# Minibinder mutations at a strand and loop of a NUDIX domain

A tryptophan set in a strand of the target marked the binding site, with a run of alanines on one side and several aspartates on the other. The target was a NUDIX domain-containing protein from Alphaproteobacteria, and the binder was a 93-residue miniprotein. All structures and effects described here are model predictions, and none has been checked by experiment.

Target sequence: MTRSYPDRPIVAVGVVVLDGERVLLVRRARAPKAGQWSLPGGAQHLGETAREAAAREVREETGLDVAVGGLIDVVDYVDHDGNGAVRHHYTLIDYWARPNGRRLLQAADDAAAAAWFDPDGLDNLALWDETRRVIALARLKAAKAAAS

Starting binder sequence: GRYEVVIRYLDGDDDEQQNVINIDADDDDDDDDDELEEELERIKREGVRDFRRDLRRQGVSEEEIRRVRVNEIAERIGDGVYRITIEIFVRRR

In the starting model, binder strand 3 paired with the target backbone through hydrogen bonds from E72, A74 and R76 to target W116, A114 and A112, respectively. Binder helix 1 lay against the target loop R102–L104, while binder R69 and R91 reached target D120. Each round mutated the best design so far and was compared with it.

## Helix 1 and strands 2 and 4

Round 1 combined L36->E in helix 1 with V81->R in strand 4 and was predicted to be neutral. Glutamate rested against target L104 as leucine had, perhaps through its methylene groups, and position 81 had no persistent target contact in either form. Binder R76 and Y82 picked up contacts with target A107, without net benefit. Neither mutation was kept.

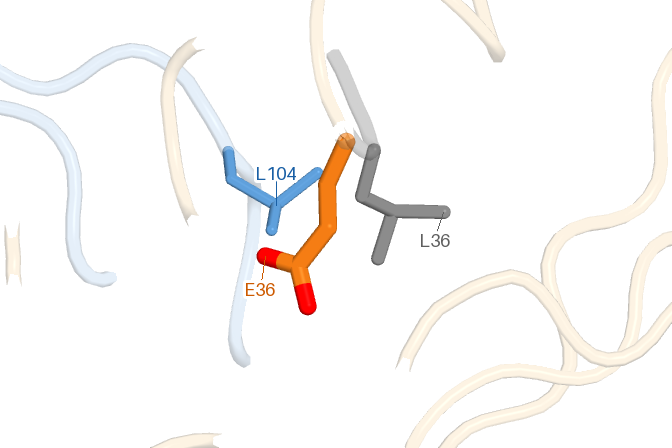
Close-up of L36->E beside target L104, with the old side chain in gray, the new one in orange and target residues in blue. Dashes in these pictures mark polar contacts in a single prediction; the text counts only contacts that most of the models share.

Round 2, Q18->L in strand 2 with Q58->E in helix 1, left predicted binding essentially unchanged. Neither position engaged the target before or after, so the added hydrophobicity and charge had no evident partner. The starting design was retained.

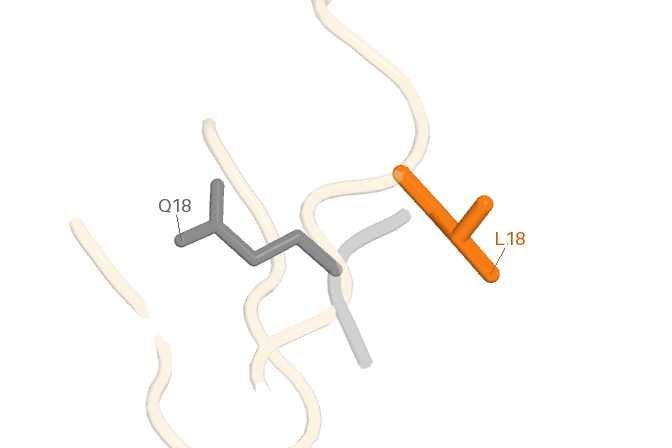
Q18->L, with the old binder superimposed on the new pose and no target residue near enough to draw.

## The paired strand and its surroundings

In round 3, E72->K in strand 3 and F89->P in strand 4 produced a large predicted loss. The variant could not be placed reliably on the target and was discarded. Binder E72 had paired with the backbone of target W116, and F89 had grazed target D118 and G121. Proline lacks an amide hydrogen and may have distorted strand 4, but the charge reversal at position 72 could also have contributed.

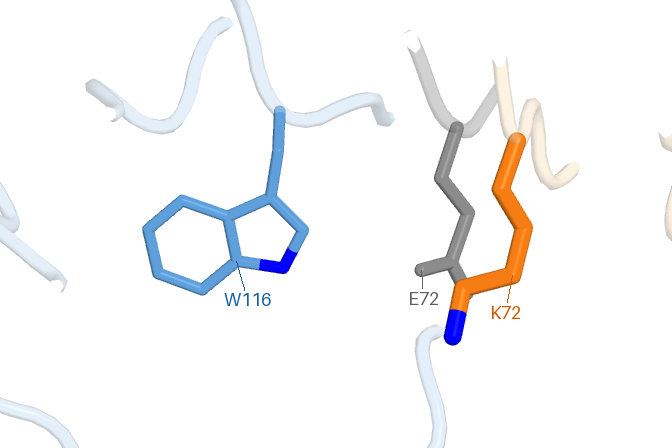
Close-up of E72->K with target W116.

R67->Y in helix 2, tested in round 4, was predicted to be neutral and was not adopted. Neither the arginine nor the aromatic ring made a lasting contact with the target.

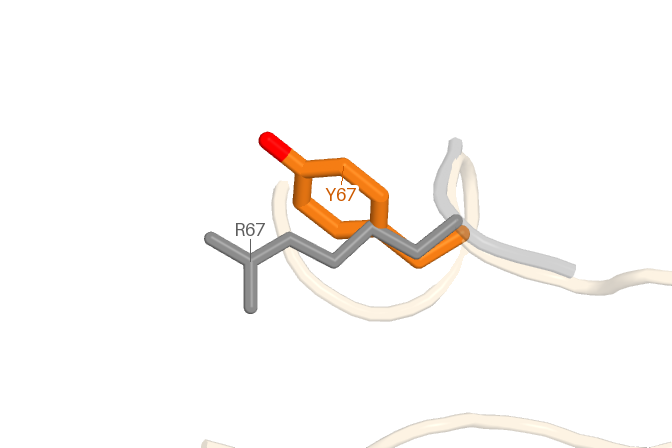
Close-up of R67->Y, with no target residue within drawing range.

Round 5 introduced E75->K in strand 3, which was predicted to impair binding. The glutamate had formed a salt bridge with target R27 and leaned on target A113. Lysine lost both interactions and put a positive charge near R27. Replacing attraction with repulsion was the likely cause, and E75 was retained.

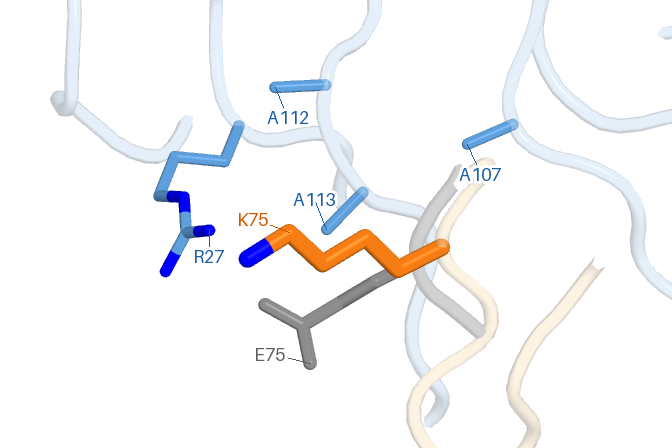
E75->K among target R27, A107, A112 and A113.

With L36->I in helix 1 and V70->Y in strand 3, the modelled interface improved greatly in round 6. Isoleucine preserved the contact with target L104. Valine had only brushed target D118, whereas tyrosine lay against target R22 and hydrogen-bonded to it through the binder backbone. An aromatic ring can make a good partner for the long, flat-ended arginine side chain.

Elsewhere, binder N71 gained a hydrogen bond to the backbone of target D118 and binder F89 settled against target D120, while binder R91 lost its bond to the D120 backbone. The benefit could not be assigned to either mutation alone. Both were carried forward in the new best design so far.

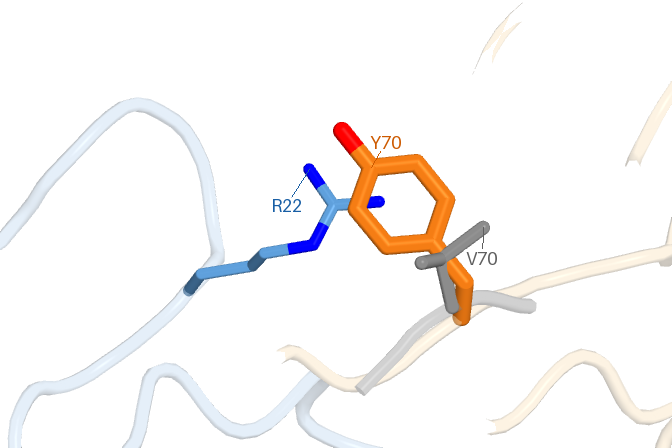
Close-up of V70->Y with target R22.

Round 7 tested Q18->A in strand 2, with no appreciable predicted effect. Like glutamine and leucine before it, alanine stayed clear of the target, suggesting that this position mattered little to recognition. Q18 was kept.

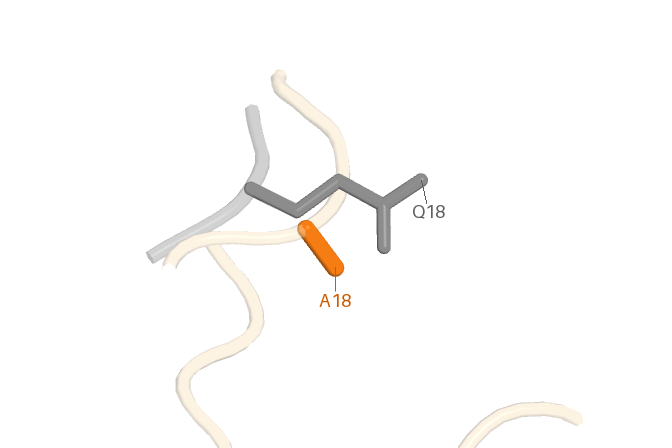
Close-up of Q18->A, with no target residue close enough to show.

## The aspartate patch and neighbouring contacts

F89->H in strand 4, the mutation of round 8, was predicted to be strongly deleterious. Phenylalanine had rested against target D118 and D120, and histidine exchanged that packing for a hydrogen bond to D118. Although a polar ring might seem suited to aspartates, the broad nonpolar face of phenylalanine was apparently worth more. The mutation was rejected.

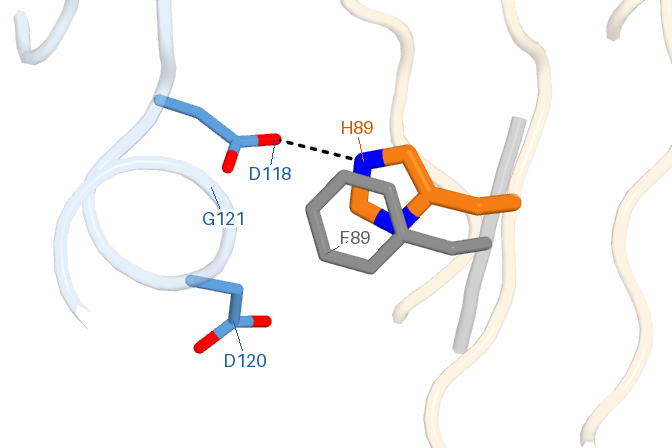
F89->H beside target D118, D120 and G121.

Round 9 paired N71->S in strand 3 with F89->Y and gave a predicted loss. Asparagine had contacted target F117 and bonded to the backbone of target D118, and the shorter serine did neither. Tyrosine, like histidine, hydrogen-bonded to D118 in place of the phenylalanine packing. Binder R69 also lost its packing against D118, although binder I73 gained a contact with target A113. Either mutation could have been responsible, and both were dropped.

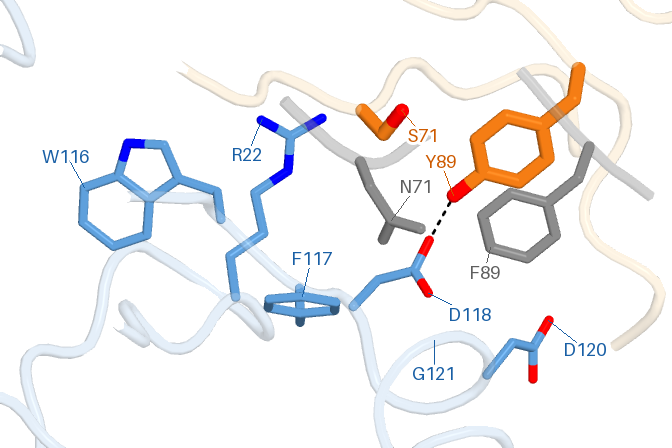
N71->S and F89->Y with target R22, W116, F117, D118, D120 and G121.

In round 10, I73->L and E75->P, both in strand 3, were predicted to impair binding severely. No dependable binding arrangement emerged. Binder I73 had sat against target A115, and E75 had paired with target R27. Proline removed that charge and probably disturbed the strand, while leucine is less disposed to form strands than β-branched isoleucine. Their effects were not separated, and neither was kept.

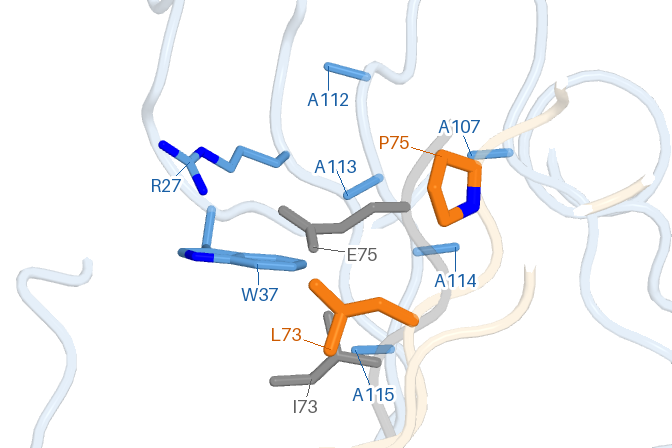
I73->L and E75->P with target R27, W37, A107 and A112–A115.

The modelled interface deteriorated sharply in round 11, which combined E37->K in helix 1 with F89->L. Glutamate had contacted target R103 and L104 and hydrogen-bonded to their backbone. Lysine kept only the L104 contact and brought positive charge to an arginine-bearing loop. Leucine, meanwhile, failed to hold the contacts of F89 with target D118 and D120. Both changes were plausible causes, and the pair was discarded.

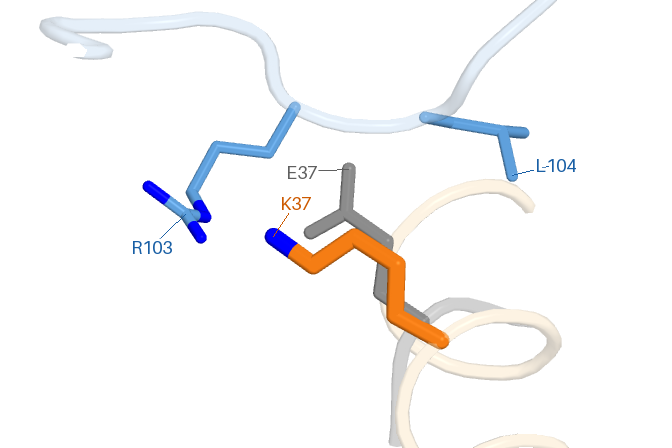
Close-up of E37->K with target R103 and L104.

Round 12 made R91->F in the loop after strand 4 and was predicted to be deleterious. Both side chains lay against target D120, so the contacts alone did not explain the loss. Removing a positive charge beside this acidic patch may have weakened longer-range attraction. R91 was retained.

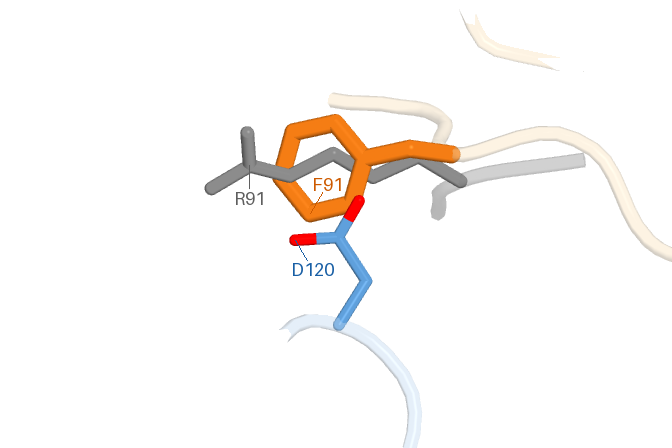
Close-up of R91->F with target D120.

## The arginine-bearing loop and strand 3

Round 13 combined E37->W with the reversion Y70->V and was predicted to be neutral. The new tryptophan lay against target R103 but gave up the glutamate's backbone hydrogen bonds and L104 contact. Valine only skimmed target R22, W116 and D118, and binder R91 lost contact with target D120.

The listed contacts did not explain why these losses cost so little. Tryptophan may have compensated for the missing tyrosine, or I36 may have supplied much of the gain in round 6. The best design so far kept E37 and Y70.

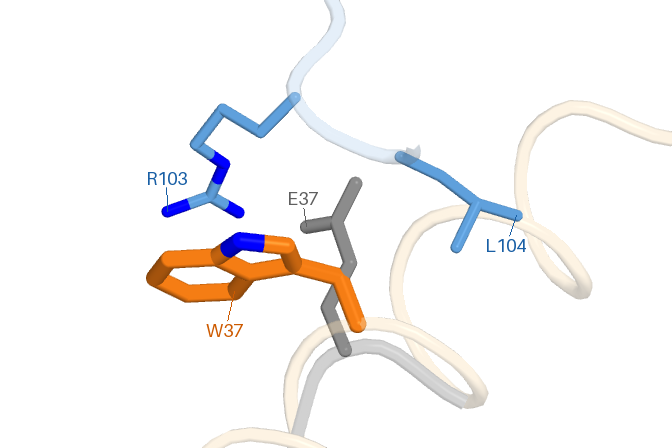
Close-up of E37->W with target R103 and L104.

I73->E in strand 3 caused a large predicted loss in round 14. Isoleucine had covered target A115, and with glutamate the complex could no longer be modelled with confidence. A carboxylate is costly to shield from water against a nonpolar surface, which probably made it a poor fit here. I73 stayed in place.

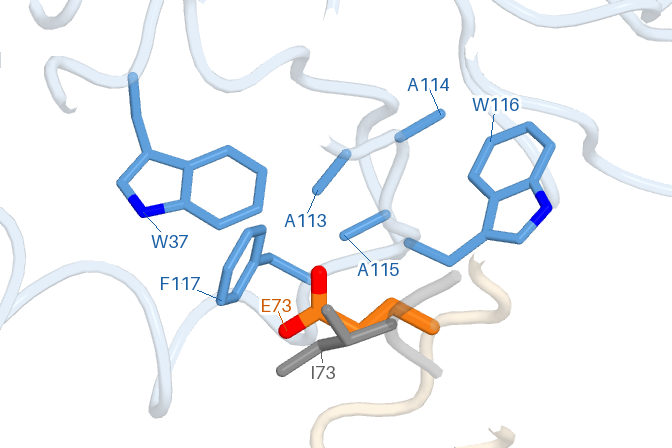
I73->E superimposed on the earlier design's pose, with target W37 and A113–F117.

In round 15, D33->L in helix 1 was predicted to improve binding. Aspartate had formed a salt bridge with target R102 and touched target L104, whereas leucine lay against R102. The arginine found other partners, forming salt bridges with binder D30 and D34 and a hydrogen bond with the D30 backbone. Binder E37 lost its packing against target R103.

Leucine thus appeared to supply a nonpolar surface for the arginine while neighbouring aspartates took over the charge pairing. The mutation was carried forward in the new best design so far.

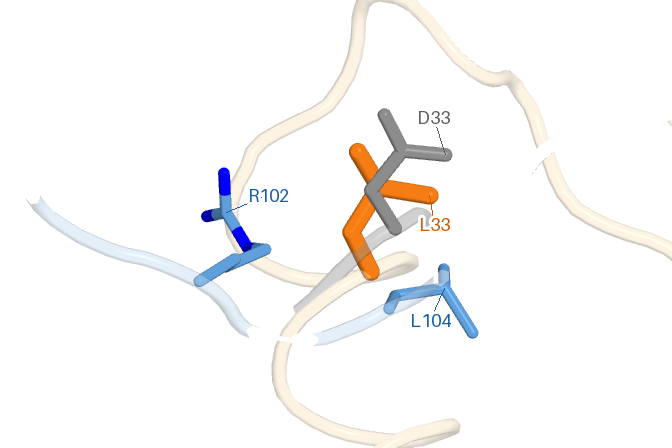
Close-up of D33->L with target R102 and L104.

Round 16 tested Y70->D in strand 3, which was predicted to be highly deleterious. The backbone hydrogen bond to target R22 survived, but the tyrosine's packing and its additional hydrogen bond to R22 did not. Binder N71 shifted from target F117 and D118 to W116, and binder R69 lost its packing against D118. A new salt bridge between binder E37 and target R102 did not make up for this.

Because valine had been tolerated at position 70, loss of the ring was probably not the whole explanation. Aspartate is a poor strand former, and its charge may have been unwelcome near target D118. The mutation was rejected.

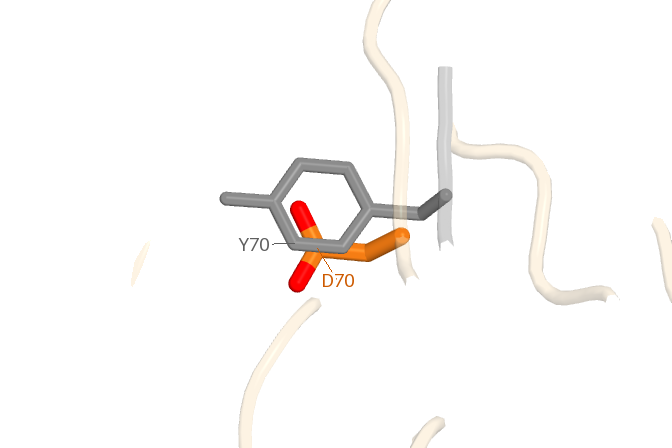
Y70->D, with the old binder superimposed on the new pose and no target residue near enough to draw.

## The loops flanking strand 4

Round 17, R53->E in helix 1 with R91->K, made little predicted difference and was not carried forward. Position 53 had no stable target contact in either form. By this stage R91 both touched target D120 and formed a salt bridge with target D123, and lysine reproduced both interactions. Together with round 12, this suggested that positive charge mattered more than which basic residue supplied it.

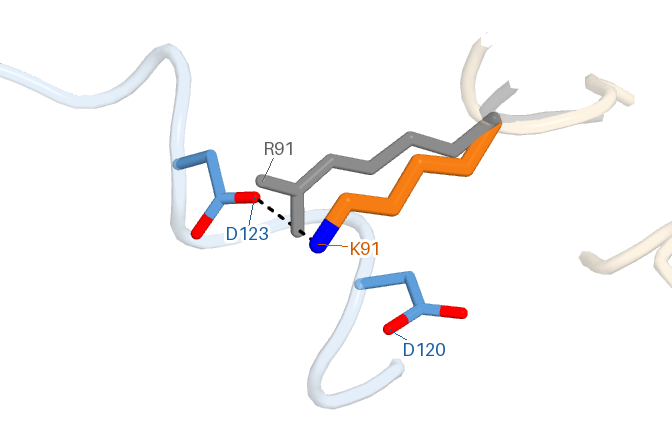
R91->K beside target D120 and D123.

Round 18 combined G80->N, in the loop before strand 4, with V81->F and was predicted to be neutral. Neither position held a contact with the target before or after, so the larger side chains added no evident interface. Neither was adopted.

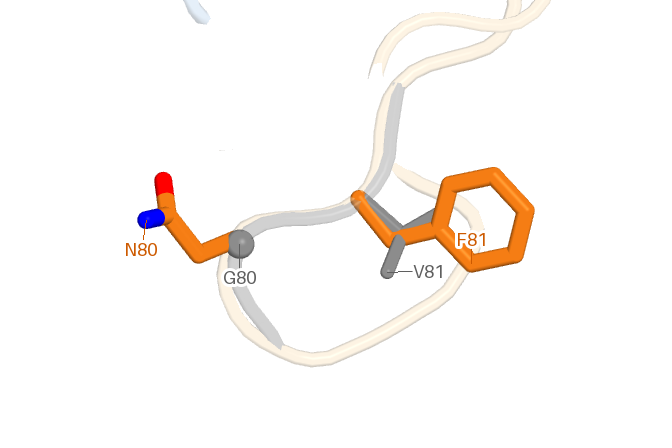
G80->N and V81->F, with no target residue within drawing range.

## The resulting complex

The best design overall was that of round 15, carrying D33->L, L36->I and V70->Y. Its interface was modelled with confidence, and its predicted binding was greatly improved over the start.

Final binder sequence: GRYEVVIRYLDGDDDEQQNVINIDADDDDDDDLDEIEEELERIKREGVRDFRRDLRRQGVSEEEIRRVRYNEIAERIGDGVYRITIEIFVRRR

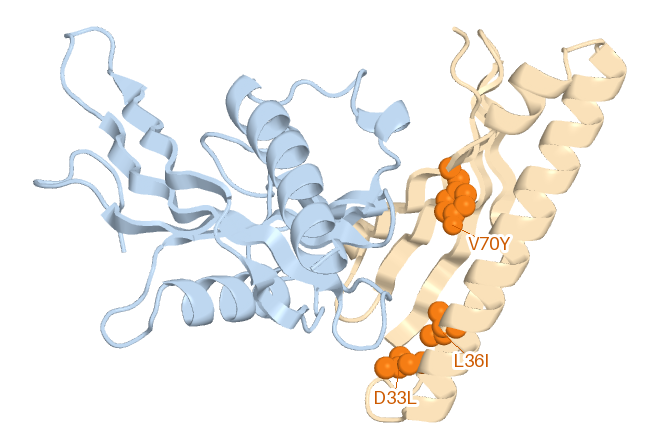
The whole final complex, with the target in pale blue, the binder in pale orange and side chains that differ from the start as orange spheres.

## What the target wants from a binder

The predictions favored a binder strand paired with target A112–W116 through the backbone of positions 72, 74 and 76. Along it, they favored isoleucine at 73 against target W37 and A115, and glutamate at 75 opposite target R27. Asparagine at 71 bonded to the target D118 backbone. Position 70 suited an uncharged residue, with tyrosine engaging target R22, although valine was tolerated alongside tryptophan at 37.

At the target R102–L104 loop, the predictions favored leucine at binder position 33 flanked by D30 and D34, with I36 against L104 and E37 bonding to the loop backbone. At the aspartate patch, they favored phenylalanine at 89 and arginine or lysine at 91.

The clearest changes to avoid, each predicted to be deleterious alone, were aspartate at 70, glutamate at 73, lysine at 75, histidine at 89 and phenylalanine at 91. Strand prolines and lysine at 37 or 72 were also suspect, though they were tested only alongside other mutations. Changes at positions without target contacts brought no predicted gain.